# Mutating a nanobody at the surface of LolA

The target was the bacterial cell envelope biogenesis protein LolA: MKHLYILLLSFSLSFASFDKIDSFDASFTQSVTDDKGKTLTYKGHISASKPQNALWSYKEPIQKDVFINSHQVIIVEPEIEQVIIRSIGSSLDFFNMIKNAKEIKKGTYEANFENKIFTITTSEEIIESISYIDEFENRVKIVFESQVQNKDINQEIFIPKYPLDFDIIRD

The binder was a 116-residue nanobody that began as: EVQLVESGGGLVQAGGSLGLSCSASGLTFSNHDMGWYRQAPGKQREFVARISSKGRTVYADTVKGRFTISRDNAKNTVYLQMNSLKPEDTAVYYCSSYSGFYPGYWGQGTLVTVSS

Predicted complex (target, then binder):
């Protein structure tokens, strides 16, 4: 009986572990560790809303806002009056980090997106951390605090706003 | 291969000045934001200064008014002028080249020691 149920669940491709999260709001601490073991730490806040909107608002050490949608990544860096616009996917696309995640042991999941493996840790239904290797071989770990799932999020926060005299750099 | 090579580190007395430089190769230097970070013994690497490809600058609060970042695109070199040095400025200083919203390439570092 148990073995048959396990087989059926595996065969049905029930990898929708986080499909019930329609929005995500949390504080974060991000650690970026290079191949020599040297670590940079960033702090900020994330808001994300389906289908594909995310805002990573970095507060420390320097303020910047990373806006992600299905078409582009827009990075607003007010202190150097700069905006970077990219047309490709990003490692900071929250819903792609957790999409089709598969539990590999209790409270630990793996997801694959664009040849990157994302490791997700949970406690009960709370996402505690997401980690991966970036394109520069840095080990990235993002730890969440004060998390709220599925609250109503003002969709206007996902629209980048910046003065017209900022330098615009298109990657 | 991208290479960033820092120079100019050394021993200096508190209140003194020191200039660092970082030579870059293997990238289109004029298109990259450049930065300086530092790491004191037993501490995490911390931001010091950043200069955009267009020459705009930002500094950590702990160094504002004392440190000046500049760049020479013809020489593929970024500089850090450090004035009014304090013992708390003692660290290995790292040059970085930005890729997007955080550093992507690093130098090996140069040691700055500020004695009281």
């Amino acid at each position: 009986m148990k073995h048959l149920y396990i087989l059926l669940l595996s065969f049905s491709l029930s990898f929708a572990s986080f499909d019930k999260i329609d929005s995500f709001d949390a504080s974060f601490t991000q650690s970026v560790t290079d191949d020599k073991g040297k670590t940079l730490t960033y702090k900020g806040h994330i808001s994300a809303s389906k289908p594909q909107n995310a805002l990573w608002s970095y507060k420390e050490p320097i303020q910047k806002d990373v806006f992600i949608n299905s078409h582009q990544v827009i990075i607003v860096e007010p202190e150097i009056e700069q905006v970077i616009i990219r047309s490709i996917g990003s490692s900071l696309d929250f819903f792609n980090m957790i999409k089709n995640a598969k539990e590999i042991k209790k409270g630990t999941y793996e997801a694959n997106f664009e040849n990157k493996i994302f490791t997700i840790t949970t406690s009960e239904e709370i996402i505690e951390s997401i980690s991966y290797i970036d394109e520069f071989e840095n080990r990235v770990k993002i730890v969440f605090e004060s998390q709220v799932q599925n609250k109503d999020i003002n969709q206007e926060i996902f629209i980048p706003k910046y003065p017209l005299d900022f330098d615009i750099i298109r990657d | 291969e991208v290479q960033l090579v820092e120079s100019g580190g050394g021993l200096v007395q508190a209140g003194g000045s020191l200039g660092l430089s970082c030579s870059a190769s293997g990238l289109t230097f004029s298109n990259h934001d450049m930065g300086w970070y530092r790491q004191a013994p037993g501490k995490q690497r911390e931001f010091v200064a950043r200069i955009s490809s267009k020459g705009r600058t930002v500094y950590a609060d702990t160094v504002k008014g004392r440190f000046t970042i500049s760049r020479d695109n013809a020489k593929n070199t970024v500089y850090l002028q450090m004035n009014s040095l304090k013992p708390e400025d003692t660290a290995v200083y790292y040059c970085s080249s930005y890729s997007g919203f955080y550093p992507g390439y690093w130098g090996q570092g140069t040691l700055v020691t500020v004695s009281s």

Residues are numbered sequentially along each chain, not by an antibody scheme. All structures and binding outcomes here were computed, and none was measured.

The site on LolA consisted mostly of strands, with a few loops. In the starting model, the nanobody's CDR2 faced target I80 and the acidic E77, E81 and D167. CDR3 lay against a largely nonpolar surface that included target V32, Y42, I75 and F136, while framework residues covered target L40, P61 and I62. Each trial was compared with the parent sequence, the best design up to that point.

## Trial 1: R56→K + F101→I

In CDR2, R56 packed against target I80 and E81 and formed salt bridges with E81 and D167. In CDR3, F101 touched target K64, V66, I75 and L92, with a backbone hydrogen bond to K64.

Predicted affinity rose, and both mutations were carried forward. K56 kept both salt bridges, I101 kept the backbone bond and the I75 contact, and binder S52 now met target I80. Smaller side chains may have fitted more easily, although this trial could not apportion the credit.

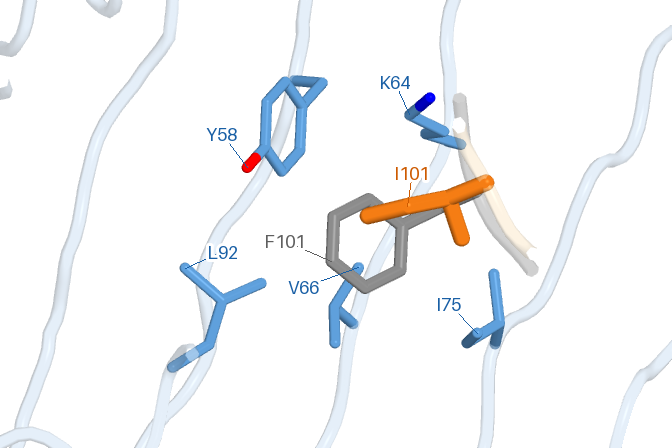
F101→I beside target Y58, K64, V66, I75 and L92, with the old side chain gray, the new one orange and target residues blue. These views use one predicted model apiece and draw its polar contacts as dashes; the description keeps to bonds found in a majority of the models.

## Trial 2: T57→L

T57, in CDR2, only grazed target E79 and I80. With leucine there, predicted affinity fell sharply, and the mutation was dropped. L57 was just as peripheral, while binder Y102 switched its hydrogen bond from target Q30 to D134. These contacts do not explain so large a loss.

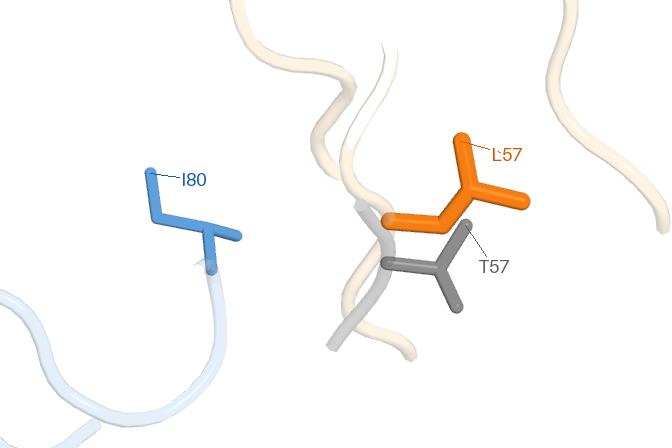
T57→L near target I80.

## Trial 3: Y102→F

Y102, in CDR3, hydrogen-bonded to target Q30 and rested on V32 and Y42. Removing its hydroxyl left predicted affinity about the same, so tyrosine stayed. F102 lay against target Y42 and Y58, binder R45 gained a salt bridge with target D34, and binder Y105 met target F136. These gains may have offset the missing hydrogen bond.

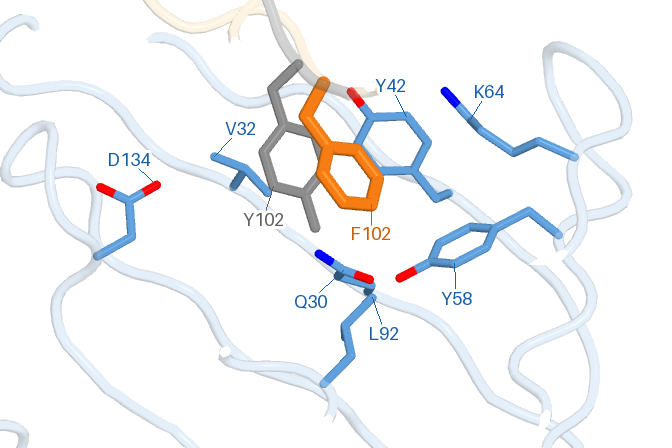
Y102→F among target Q30, V32, Y42 and Y58.

## Trial 4: D33→G + P103→A

D33, in CDR1, hydrogen-bonded to target Q82 but sat near the like-charged E77. P103, in CDR3, packed against target L40.

A large fall in predicted affinity ruled out the pair. G33 made no stable contact, and A103 only brushed target Y42. Binder K56 also lost its bridge to target D167, and binder S99 left target F136. Lost contacts and a more flexible backbone could both have contributed, and neither mutation can be blamed alone.

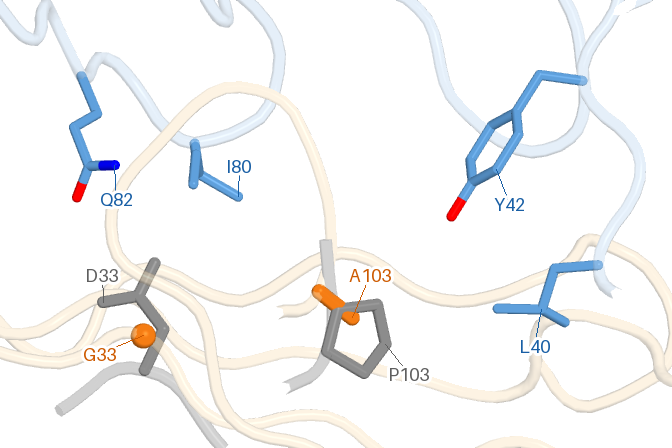
D33→G + P103→A with target L40, Y42, I80 and Q82.

## Trial 5: K56→R

K56 lay against target I80 and paired with E81 and D167. Restoring arginine made predicted affinity fall, so lysine remained. R56 kept both salt bridges and added packing on E81, but binder S52 lost contact with I80. The bulkier guanidinium group may have hindered CDR2 from settling. This reversal showed that lysine itself was favored when I101 was present.

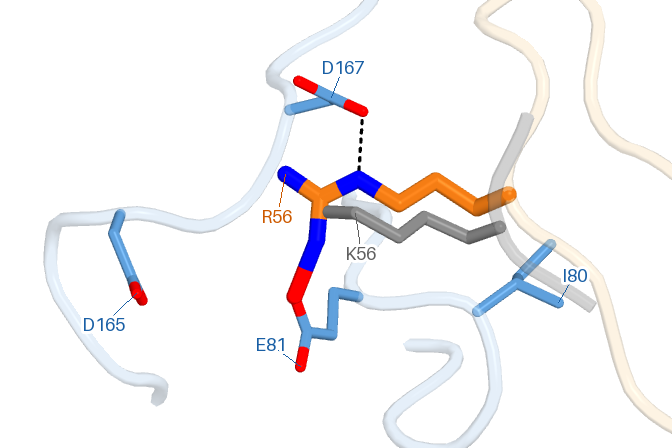
K56→R beside target I80, E81 and D167.

## Trial 6: R50→K

R50, in CDR2, formed a salt bridge with target E77 and touched I80. Predicted affinity rose with lysine, and this variant became the parent sequence. K50 preserved the bridge and packed against target I62, while binder Y102 added packing on target Q30. The slimmer side chain probably fitted well enough to outweigh its closeness to the positive target K64.

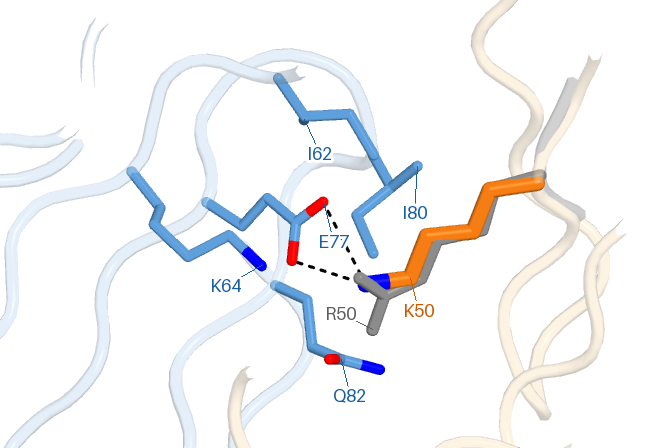
R50→K among target I62, K64, E77 and I80.

## Trial 7: I101→L

In this parent sequence, I101 touched target Y58, K64 and I75 and kept its backbone bond to K64. Leucine brought no appreciable change in predicted affinity and was not adopted. L101 retained the bond and the I75 contact, suggesting that either aliphatic isomer could supply what mattered here.

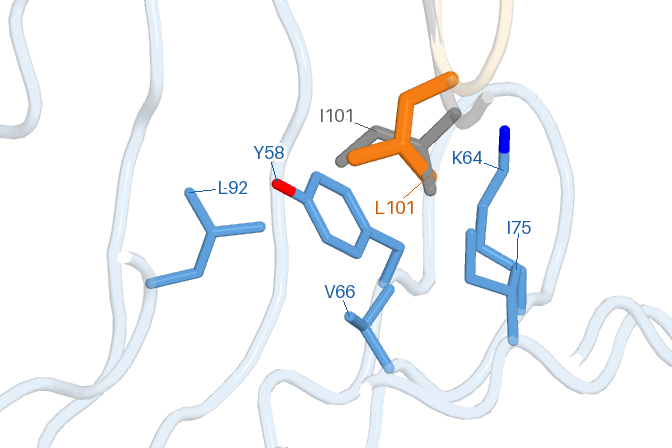
I101→L beside target Y58, K64 and I75.

## Trial 8: Y98→W + Y105→L

Within CDR3, Y98 lightly touched target I62, and Y105 packed against target F136. Predicted affinity fell steeply, and the pair was discarded.

W98 pressed against I62, but L105 had no lasting contact, the nanobody shifted, and binder I101 lost its packing on target K64. Crowding by tryptophan, loss of the aromatic partner for F136, or both may have been responsible.

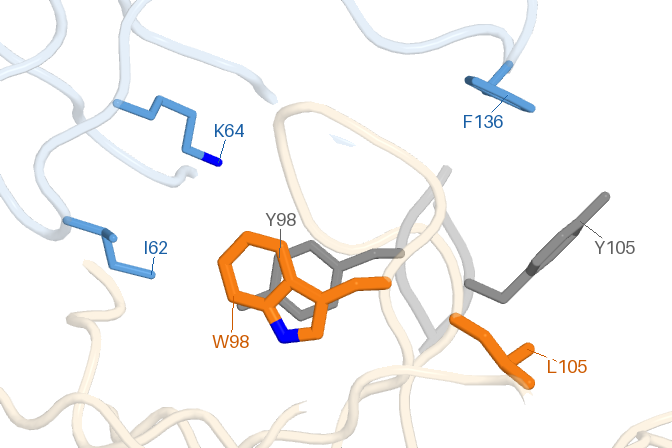
Y98→W + Y105→L with target I62, K64 and F136.

## Trial 9: Y105→M

Here Y105, the neighbor of target F136, was changed alone. Predicted affinity fell, and tyrosine was retained. M105 found no stable partner, and a new hydrogen bond from binder W106 to target D34 did not compensate. A flat ring probably meets F136 better than a flexible nonpolar chain does.

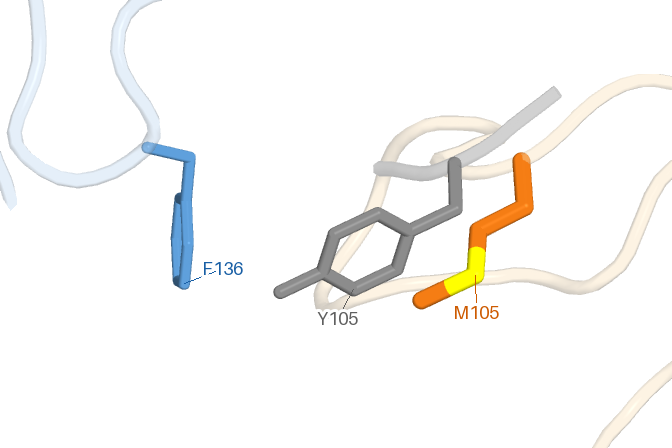
Y105→M near target F136.

## Trial 10: G104→L + Y105→D

G104, in CDR3, made only glancing contact with target F136, against which Y105 rested. The pair caused a large fall in predicted affinity and was set aside.

The variant could not be placed reliably on LolA, so its contacts are unknown. Leucine may have strained a backbone suited to glycine, and aspartate would offer a charge where F136 had met a ring.

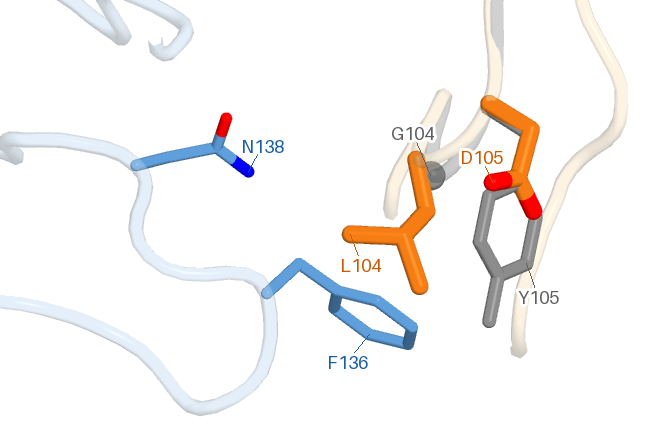
G104→L + Y105→D near target F136 and N138, with the variant laid onto the earlier design's pose.

## Trial 11: G100→R + I101→Y

G100, in CDR3, scarcely reached target R86, while I101 packed against target Y58, K64 and I75. Predicted affinity fell far below that of the parent sequence, which was kept.

R100 only skimmed target I84 and D171. Y101 still touched I75 but lacked the backbone bond to K64, and binder K56 lost its bridge to target D167. Together, the larger side chains may have overfilled this region.

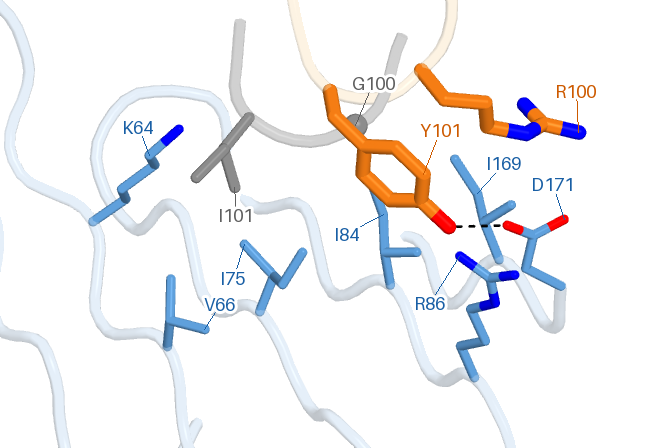
G100→R + I101→Y with target K64, I75, I84, R86 and D171.

## Trial 12: Y102→F

This mutation was repeated in the parent sequence that now carried K50. Y102 hydrogen-bonded to target Q30 and packed against Q30, V32 and Y42.

This time predicted affinity fell sharply, and tyrosine again stayed. The nanobody moved, F102 lay against target W56 and Y58, and binder R45 lost its packing on target L40. A ring without a polar tip may have favored another nonpolar patch. The contrast with trial 3 suggests that the effect depended on the surrounding sequence.

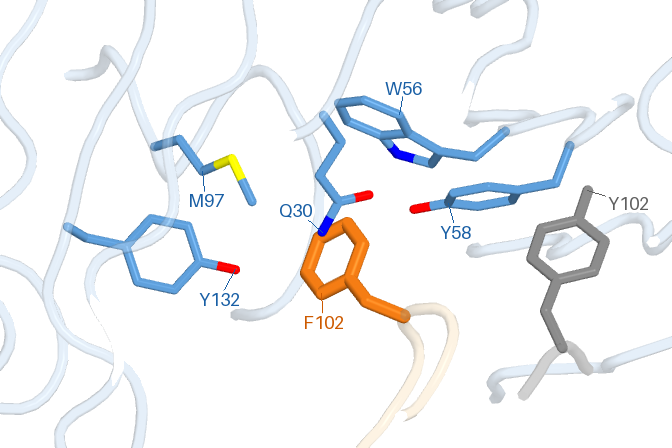
Y102→F with target Q30, W56 and Y58, with the old binder laid onto the new pose.

## Trial 13: T57→R

T57 still sat at the fringe of target E79 and I80. Predicted affinity held roughly level with arginine, which was not carried forward. R57 remained marginal and formed no salt bridge with E79. Its tolerance argues against size alone as the reason for leucine's earlier cost.

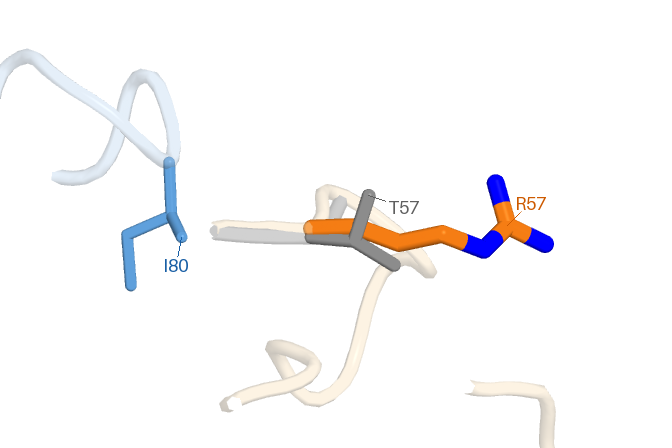
T57→R near target I80.

## Trial 14: Y102→D

Aspartate replaced the Y102 ring that touched target Q30, V32 and Y42. Predicted affinity was essentially unchanged, and the parent sequence stood. D102 formed a salt bridge with target K64, which no longer lay close to binder K50. Better electrostatics may have balanced the lost packing and hydrogen bond, so a ring was not indispensable here.

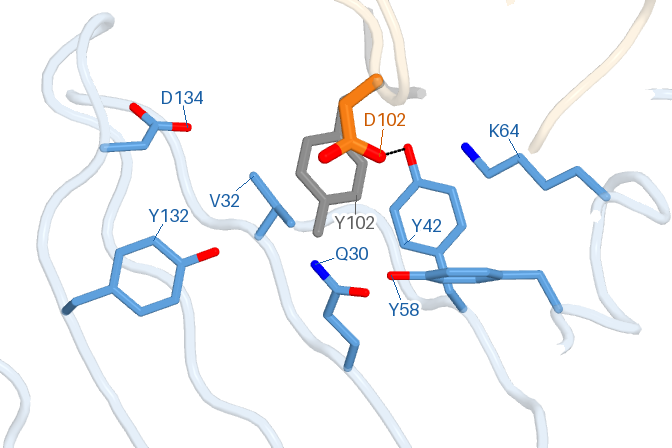
Y102→D among target Q30, V32, Y42 and K64.

## Trial 15: S53→R

S53, in CDR2, made little contact with target Q82 and I169. Arginine made predicted affinity rise and was kept. R53 packed against I169, while binder Y102 exchanged its hydrogen bond to target Q30 for one to D134. R53 formed no salt bridge, so the gain plausibly came from its longer reach onto a nonpolar residue.

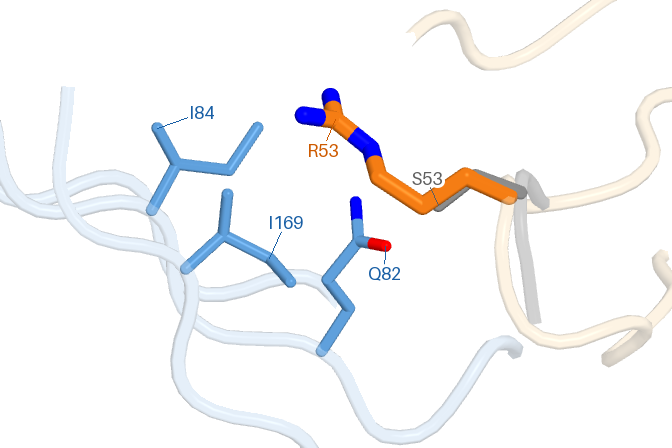
S53→R beside target Q82, I84 and I169.

## The resulting design

The best design carried R50→K + S53→R + R56→K + F101→I: EVQLVESGGGLVQAGGSLGLSCSASGLTFSNHDMGWYRQAPGKQREFVAKISRKGKTVYADTVKGRFTISRDNAKNTVYLQMNSLKPEDTAVYYCSSYSGIYPGYWGQGTLVTVSS

Its predicted affinity was far above that of the starting nanobody, and its interface was modelled with confidence.

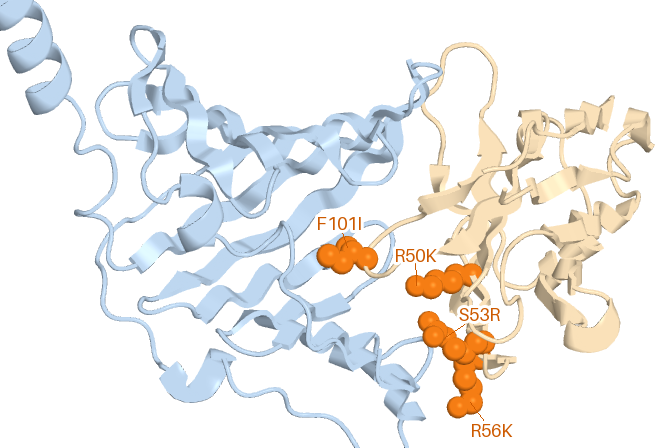
The whole final complex, with LolA pale blue, the nanobody pale orange and side chains that differ from the start as orange spheres.

## What LolA wants from a binder

In CDR2, the predictions favor lysine over arginine at binder 50, facing target E77, and at 56, facing target E81 and D167. At binder 53, they favor arginine, which is long enough to reach target I169.

In CDR3, they favor isoleucine or leucine at 101, with its backbone bonded to target K64, and tyrosine at 105 against target F136. Binder 102 accepts tyrosine or aspartate, each with a polar partner, whereas phenylalanine is risky.

The framework supplied contacts that were never varied: binder Y37, R45 and W106 on target L40, and binder F47 on target P61 and I62.

The predictions disfavor leucine at binder 57 and methionine at 105. They also argue for keeping D33, Y98, G100, P103 and G104, although each was changed only as part of a pair, so its own contribution remains uncertain.